Biochemist: The target, an AbiEi antitoxin C-terminal domain-containing protein from Brevibacterium, mixes acidic side chains that favor water with leucines that avoid it. How does a 64-residue minibinder accommodate both?

The target is: MDDVLRIGEPLTYTELMDLALDGLVFRLTDSCWVPVGTRVDAELRARALGRPAARGLVLSHHSAHWVWWGVGTGPTTREYTTRSRRRARRADDPWITYERWVQGGDLARVAGIEVTAPARTLYDLVLLAWEDSGDEEQAAARLRRPAAQVPAAERAEFLDYLDDQYRRPHVRALRRVAAQVFGPDGAGGA

The starting binder is: SKEEKKEKLKEIARRVKERRGDGSALEIAEEVMEEIENSELYREFSAVLSESEMRKELLKFLLR

Folding the sequences together gives this model.
């Protein structure tokens, strides 16, 4: 039985907090709670984030990372990937969009919601960290916490995925950063 | 009194839960609310409890 209790459907924020103080629910995102004892998995986390408000949006980057490997409460701001240049330029949306090319193999569906597949999610995060810093050491530093949440088998799958990527911008730097953070020596995080 | 109506809400919730055999706490709570709204009980309950109070009490009972 998967109750996701959302603000205004029908309970107010205060009423949801009262249930939480009574030990009956716990907060999963900024807008939803689930009963204590609920198994939290990728399906529940995707359902908690919900369907995008606009068509053609795929959960990605930090939001997808939380769906696959999240611990604790979900992201305050949803992050999406879109092929639409128009949607990527909407500055007043309450979410962040990234204009990116994605292939069919880069997509998964979780609880009826499109999400970037695990390896593509990690690729997107490495690219984002590189774009934000332009420095391998700084990019690696940004990635240590997200990488620590990823199990060894999926880290290995991501490194294999990345080795198969060629003709992508900055791919040599991305491989070096990814090997440092997601490789066997990087598994402990620290 | 409020306490009498809260106990009656629990009785109705037990009956609805037993009748369904399954269902989420939210689904059961909303079925209880619909049953009350479509009955003579509505005026009796609404005199002492708001709909919000009724839903909160139902969920407190059903989630335990």
């Amino acid at each position: 039985m998967d109750d996701v209790l959302r603000i205004g459907e029908p309970l107010t924020y205060t009423e949801l907090m009262d249930l939480a103080l009574d030990g009956l629910v716990f907060r999963l995102t900024d807008s939803c709670w689930v009963p204590v004892g609920t198994r939290v998995d990728a399906e529940l986390r995707a359902r908690a984030l919900g369907r995008p408000a606009a068509r053609g949006l795929v959960l990605s980057h930090h939001s997808a990372h939380w769906v696959w490997w999240g611990v604790g409460t979900g992201p305050t701001t949803r992050e999406y990937t879109t092929r639409s240049r128009r949607r990527a330029r909407r500055a007043d949306d309450p979410w962040i969009t990234y204009e990116r090319w994605v292939q069919g193999g880069d997509l998964a569906r979780v609880a009826g919601i499109e999400v970037t597949a695990p390896a593509r999610t990690l690729y997107d995060l490495v690219l984002l960290a590189w774009e934000d810093s332009g420095d391998e050491e700084q990019a690696a530093a940004r990635l240590r916490r997200p990488a620590a949440q990823v199990p060894a088998a999926e880290r290995a799958e991501f490194l294999d995925y990345l080795d198969d990527q060629y003709r992508r911008p900055h791919v040599r730097a991305l491989r070096r950063v990814a090997a440092q953070v997601f490789g066997p020596d990087g598994a402990g995080g620290a | 009194s409020k306490e009498e109506k809260k106990e009656k809400l629990k009785e109705i919730a037990r009956r609805v839960k037993e009748r369904r055999g399954d269902g989420s706490a939210l689904e059961i709570a909303e079925e209880v609310m619909e049953e009350i709204e479509n009955s003579e009980l509505y005026r009796e309950f609404s005199a002492v409890l708001s709909e919000s109070e009724m839903r909160k009490e139902l969920l407190k009972f059903l989630l335990r």

Structural biologist: All the structures and binding effects here come from a predictive model, not from experiments. Each trial edits the best binder so far, the baseline.

Biochemist: What does L59Y do in helix 4?

Structural biologist: The starting binder has no reliable placement, so L59 has no assignable partners. The edit ranks about the same and is not kept. Y59 does rest against target L11 and L19, but that brings no clear gain.

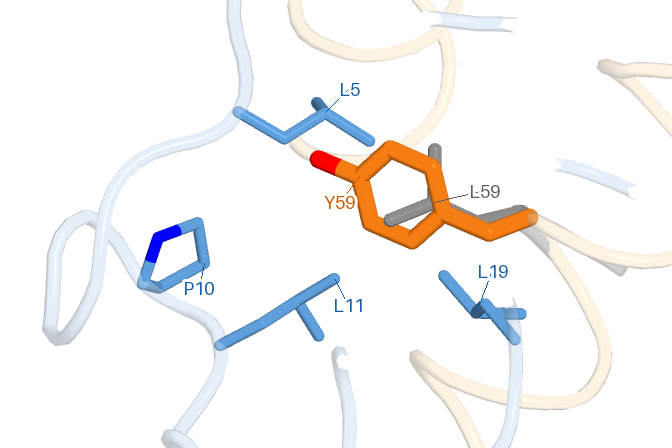
L59Y is shown with the old side chain gray, the new one orange, and target L5, P10, L11 and L19 blue. Each close-up shows one of several predicted models, with close polar atoms joined by dashes; a bond that most other predictions lack is treated as absent in the text.

Biochemist: And L26N, in helix 2?

Structural biologist: L26 also lacks defined partners. The ranking is essentially unchanged, and the baseline stays. With asparagine, the placement is still uncertain.

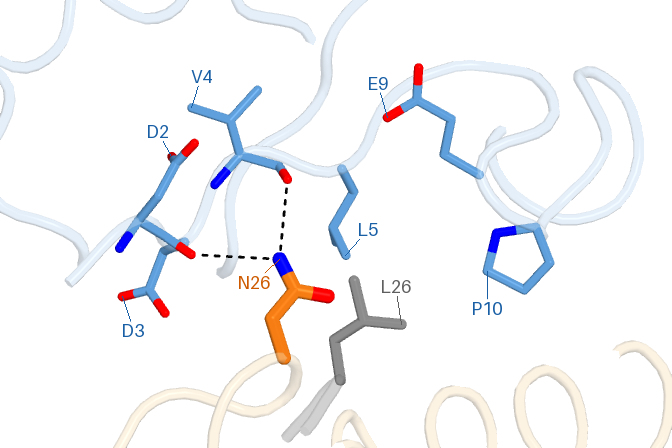
L26N is shown with target D3, L5 and P10.

Biochemist: What about L63Q, near the end of helix 4?

Structural biologist: The contacts of L63 are unresolved, and the variant ranks worse. It has no dependable pose either, so contacts cannot explain why.

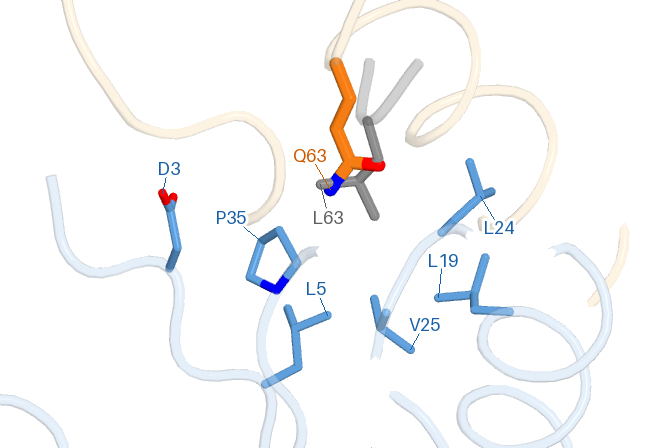
L63Q appears with target L19, L24 and P35.

Biochemist: How do S24Y and K60F fare together?

Structural biologist: Neither S24, in a loop, nor K60, in helix 4, has a known partner. The pair is computed to be unfavorable. The binder remains unplaced, and neither edit can be singled out.

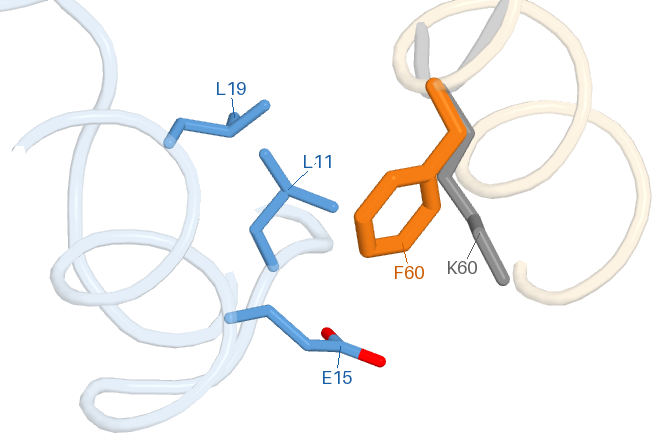
K60F is shown with target L11, E15 and L19, the old binder laid onto the new pose.

Biochemist: What about S24T with A25N?

Structural biologist: These residues sit where the loop enters helix 2, with no defined contacts. The pair is predicted to bind better and joins the baseline. N25 packs against target D3 and hydrogen bonds to it, including through the backbone, while T24 grazes target M1, D2 and D3. An amide suits an aspartate and may anchor this end, though the edits are not tested separately.

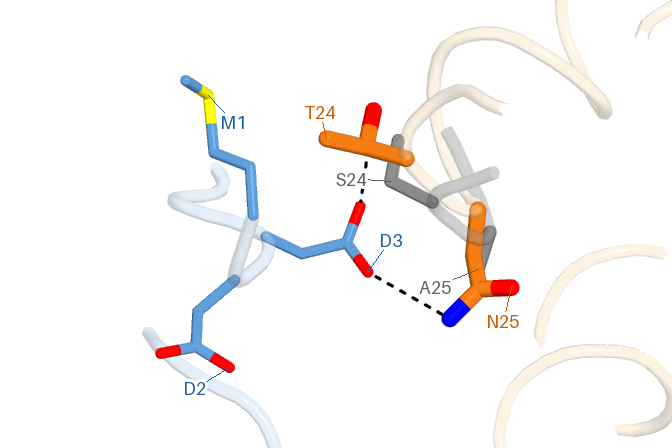
S24T and A25N are shown with target M1, D2 and D3.

Biochemist: What follows from L26P with R55H?

Structural biologist: L26 makes a backbone hydrogen bond to target D3 and lies against L5 and P10; R55, in helix 4, meets target P10 and L11. The variant ranks far worse and loses its defined pose. Proline has no backbone NH to donate, which could break that bond, and histidine may lack arginine's reach.

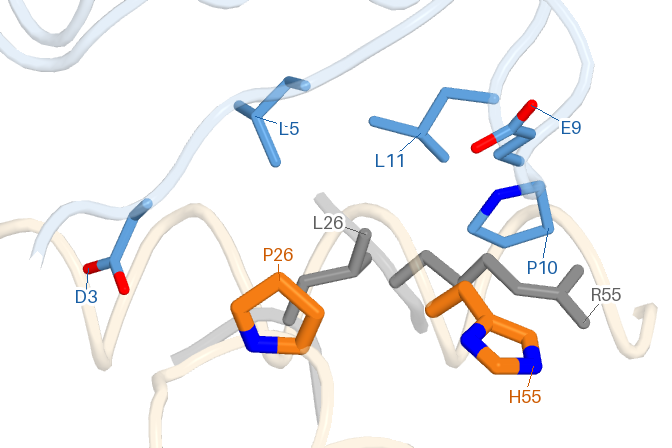
L26P and R55H appear with target D3, L5, P10 and L11.

Biochemist: And L59M with L63F?

Structural biologist: L59 touches target L11 and L19, and L63 touches target P35. By the model, this variant is less likely to bind. M59 meets target L5 and L19, and F63 spreads over target D3, L5, V25 and P35, but binder N25 loses a hydrogen bond and its packing with D3. Perhaps the bulky ring disturbs that anchor, though methionine could contribute.

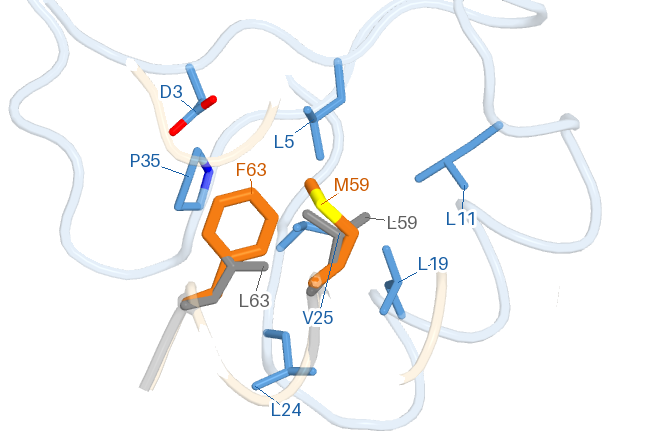
L59M and L63F are shown with target D3, L5, L11, L19, V25 and P35.

Biochemist: What does L63K do?

Structural biologist: It replaces the leucine resting on target P35, and predicted binding is far worse. No reliable pose remains, probably because a charged group is costly to bury against a nonpolar surface.

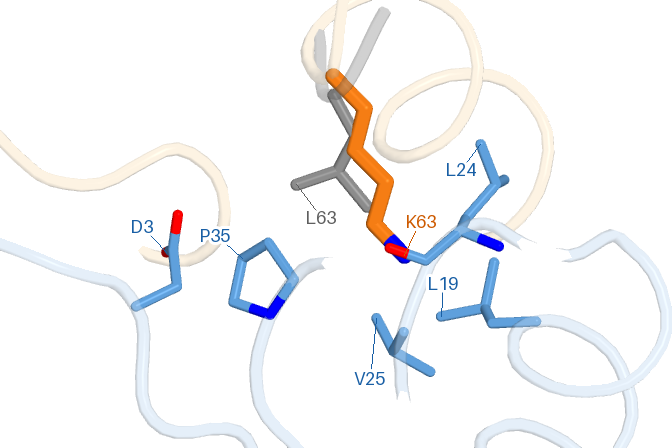
L63K is overlaid on the earlier design's pose, with target L19, L24 and P35.

Biochemist: How about T24F with K60P?

Structural biologist: T24 brushes the target's first three residues, and K60 leans on target L24. Together the edits are computed to be strongly unfavorable, and the placement becomes uncertain. Proline may distort helix 4, or phenylalanine may crowd the loop.

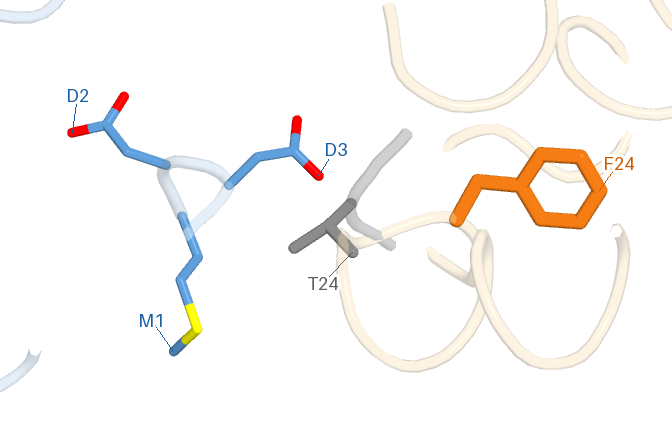
T24F is overlaid on the earlier design's pose, with target M1, D2 and D3.

Biochemist: And N25S with K56E?

Structural biologist: N25 hydrogen bonds to target D3, while K56, in helix 4, forms a salt bridge with target D22. This pair ranks worse, with no trustworthy pose. Serine may be too short to replace the amide, and glutamate may be repelled by the target's acids; either could account for it.

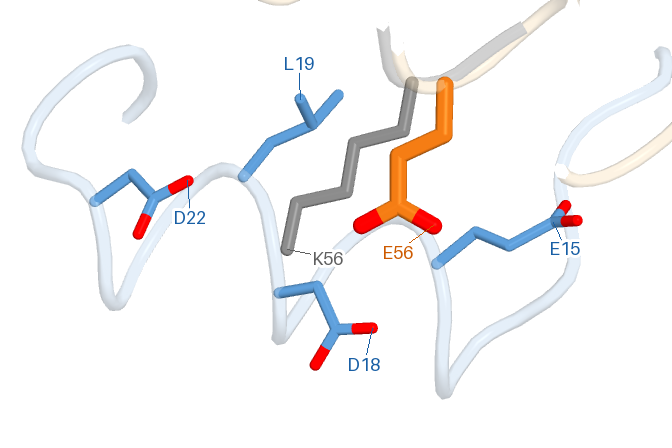
K56E appears with target E15, D18, L19 and D22.

Biochemist: What happens with L26M?

Structural biologist: L26 has its backbone bond to target D3 and its packing against L5 and P10. The ranking hardly moves, so leucine stays. M26 keeps the bond and the L5 contact without touching P10, suggesting some tolerance for another flexible nonpolar side chain.

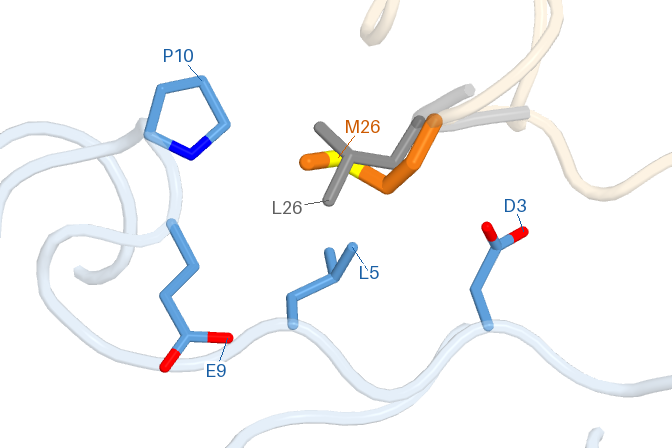
L26M is shown with target D3, L5, E9 and P10.

Biochemist: Does K60R change anything?

Structural biologist: K60 rests on target L24. With arginine the design is more likely to bind, by the model, and it becomes the baseline. R60 retains that contact and adds a salt bridge to target D22, while binder L63 now also meets target L24. Arginine's length plausibly lets it pack against the leucine and reach the acid at once.

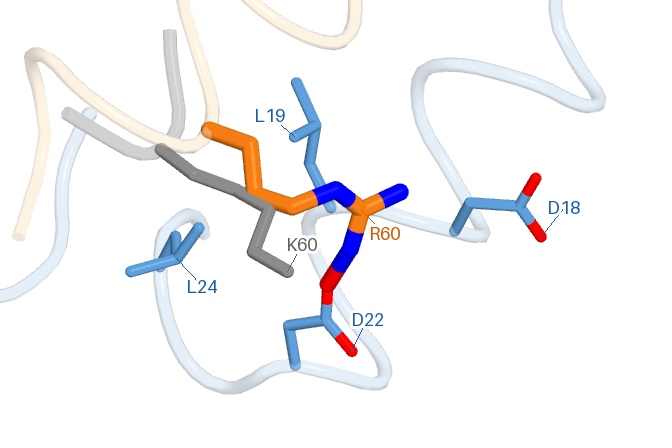
K60R appears with target D18, L19, D22 and L24.

Biochemist: What about T24N, back in the loop?

Structural biologist: In this baseline, T24 sits against target M1. The edit is predicted to bind worse. N24 still touches M1, but binder L26 loses its backbone hydrogen bond to target D3. Branched threonine may hold the loop in a shape that supports that bond.

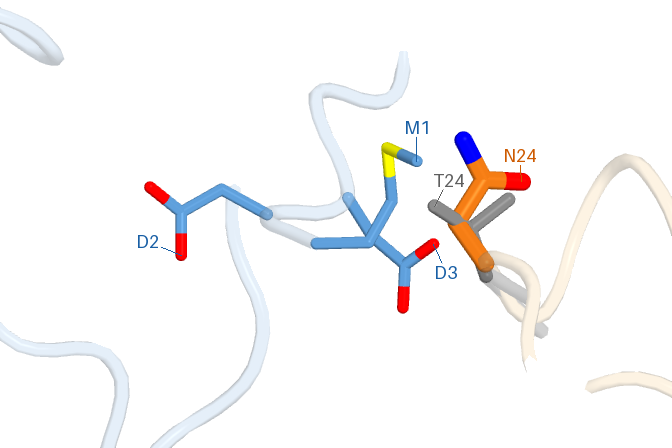
T24N is shown with target M1, D2 and D3.

Biochemist: How does L63K fare with R60 present?

Structural biologist: L63 now contacts target L24 and P35. Lysine again ranks far worse, and the model cannot settle on a pose. Seeing this in two backgrounds strengthens the inference that this patch needs a nonpolar partner.

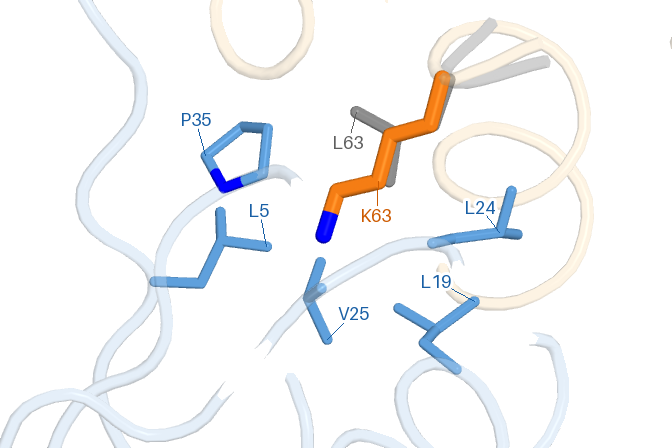
L63K is overlaid on the earlier design's pose, with target L5, L19, L24, V25 and P35.

Biochemist: And K56M?

Structural biologist: K56 now lies along target E15 and forms its salt bridge with D18. Methionine is predicted to bind far better and is kept. M56 gives up the bridge, retains the E15 contact and adds target L19. Elsewhere, binder T24, R55 and L63 gain contacts with target D3, L11 and L19, respectively. An uncharged chain of similar length probably seats the helix better against the leucines, outweighing the lost ion pair.

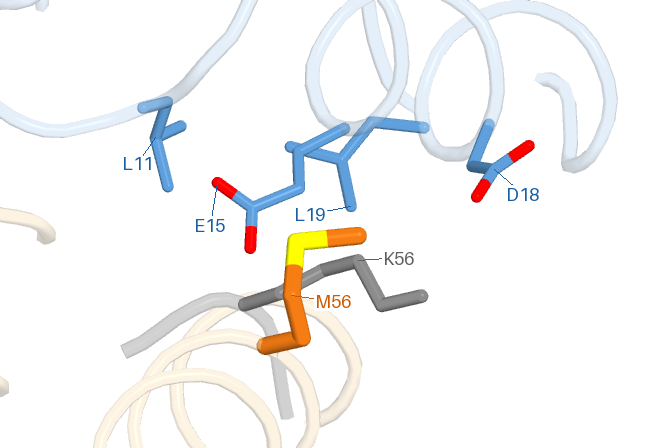
K56M appears with target L11, E15, D18 and L19.

Biochemist: Which design is best overall?

Structural biologist: The one carrying S24T, A25N, K56M and K60R. It ranks far better than the start, and its interface is confidently predicted.

Its sequence is: SKEEKKEKLKEIARRVKERRGDGTNLEIAEEVMEEIENSELYREFSAVLSESEMRMELLRFLLR

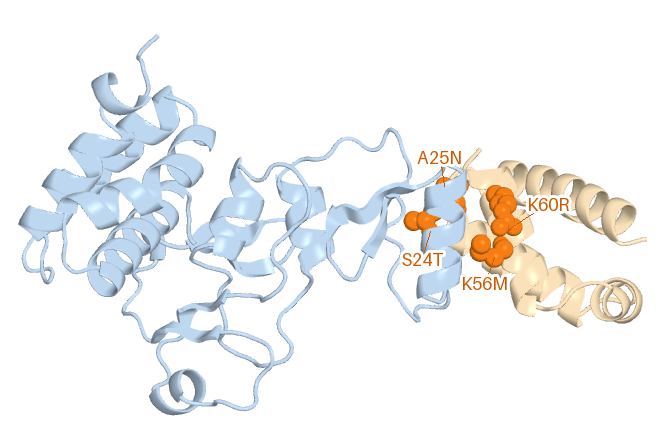
The final complex shows the target in pale blue, the binder in pale orange, and side chains changed from the start as orange spheres.

Biochemist: So what does this target want from a binder?

Structural biologist: The predictions favor a polar anchor beside a largely nonpolar helix face. At the anchor, binder N25 and the backbone of residue 26 hydrogen bond to target D3, with threonine preferred over asparagine at 24, and leucine or methionine at 26 covering target L5.

Along helix 4, binder M56, L59 and L63 cover target L11, L19, L24 and P35. Polar side chains flank them: binder S52 hydrogen bonds to target E15, R55 lies against target P10 and L11, and R60 pairs with target D22.

The predictions disfavor polar or charged residues at binder position 63. Prolines at 26 or 60, aromatic rings at 24 or 63, and glutamate at 56 also look risky, although each appears only in a paired edit. Even against this acidic target, positive charge is favored selectively: the model prefers arginine at 60, but methionine over lysine at 56.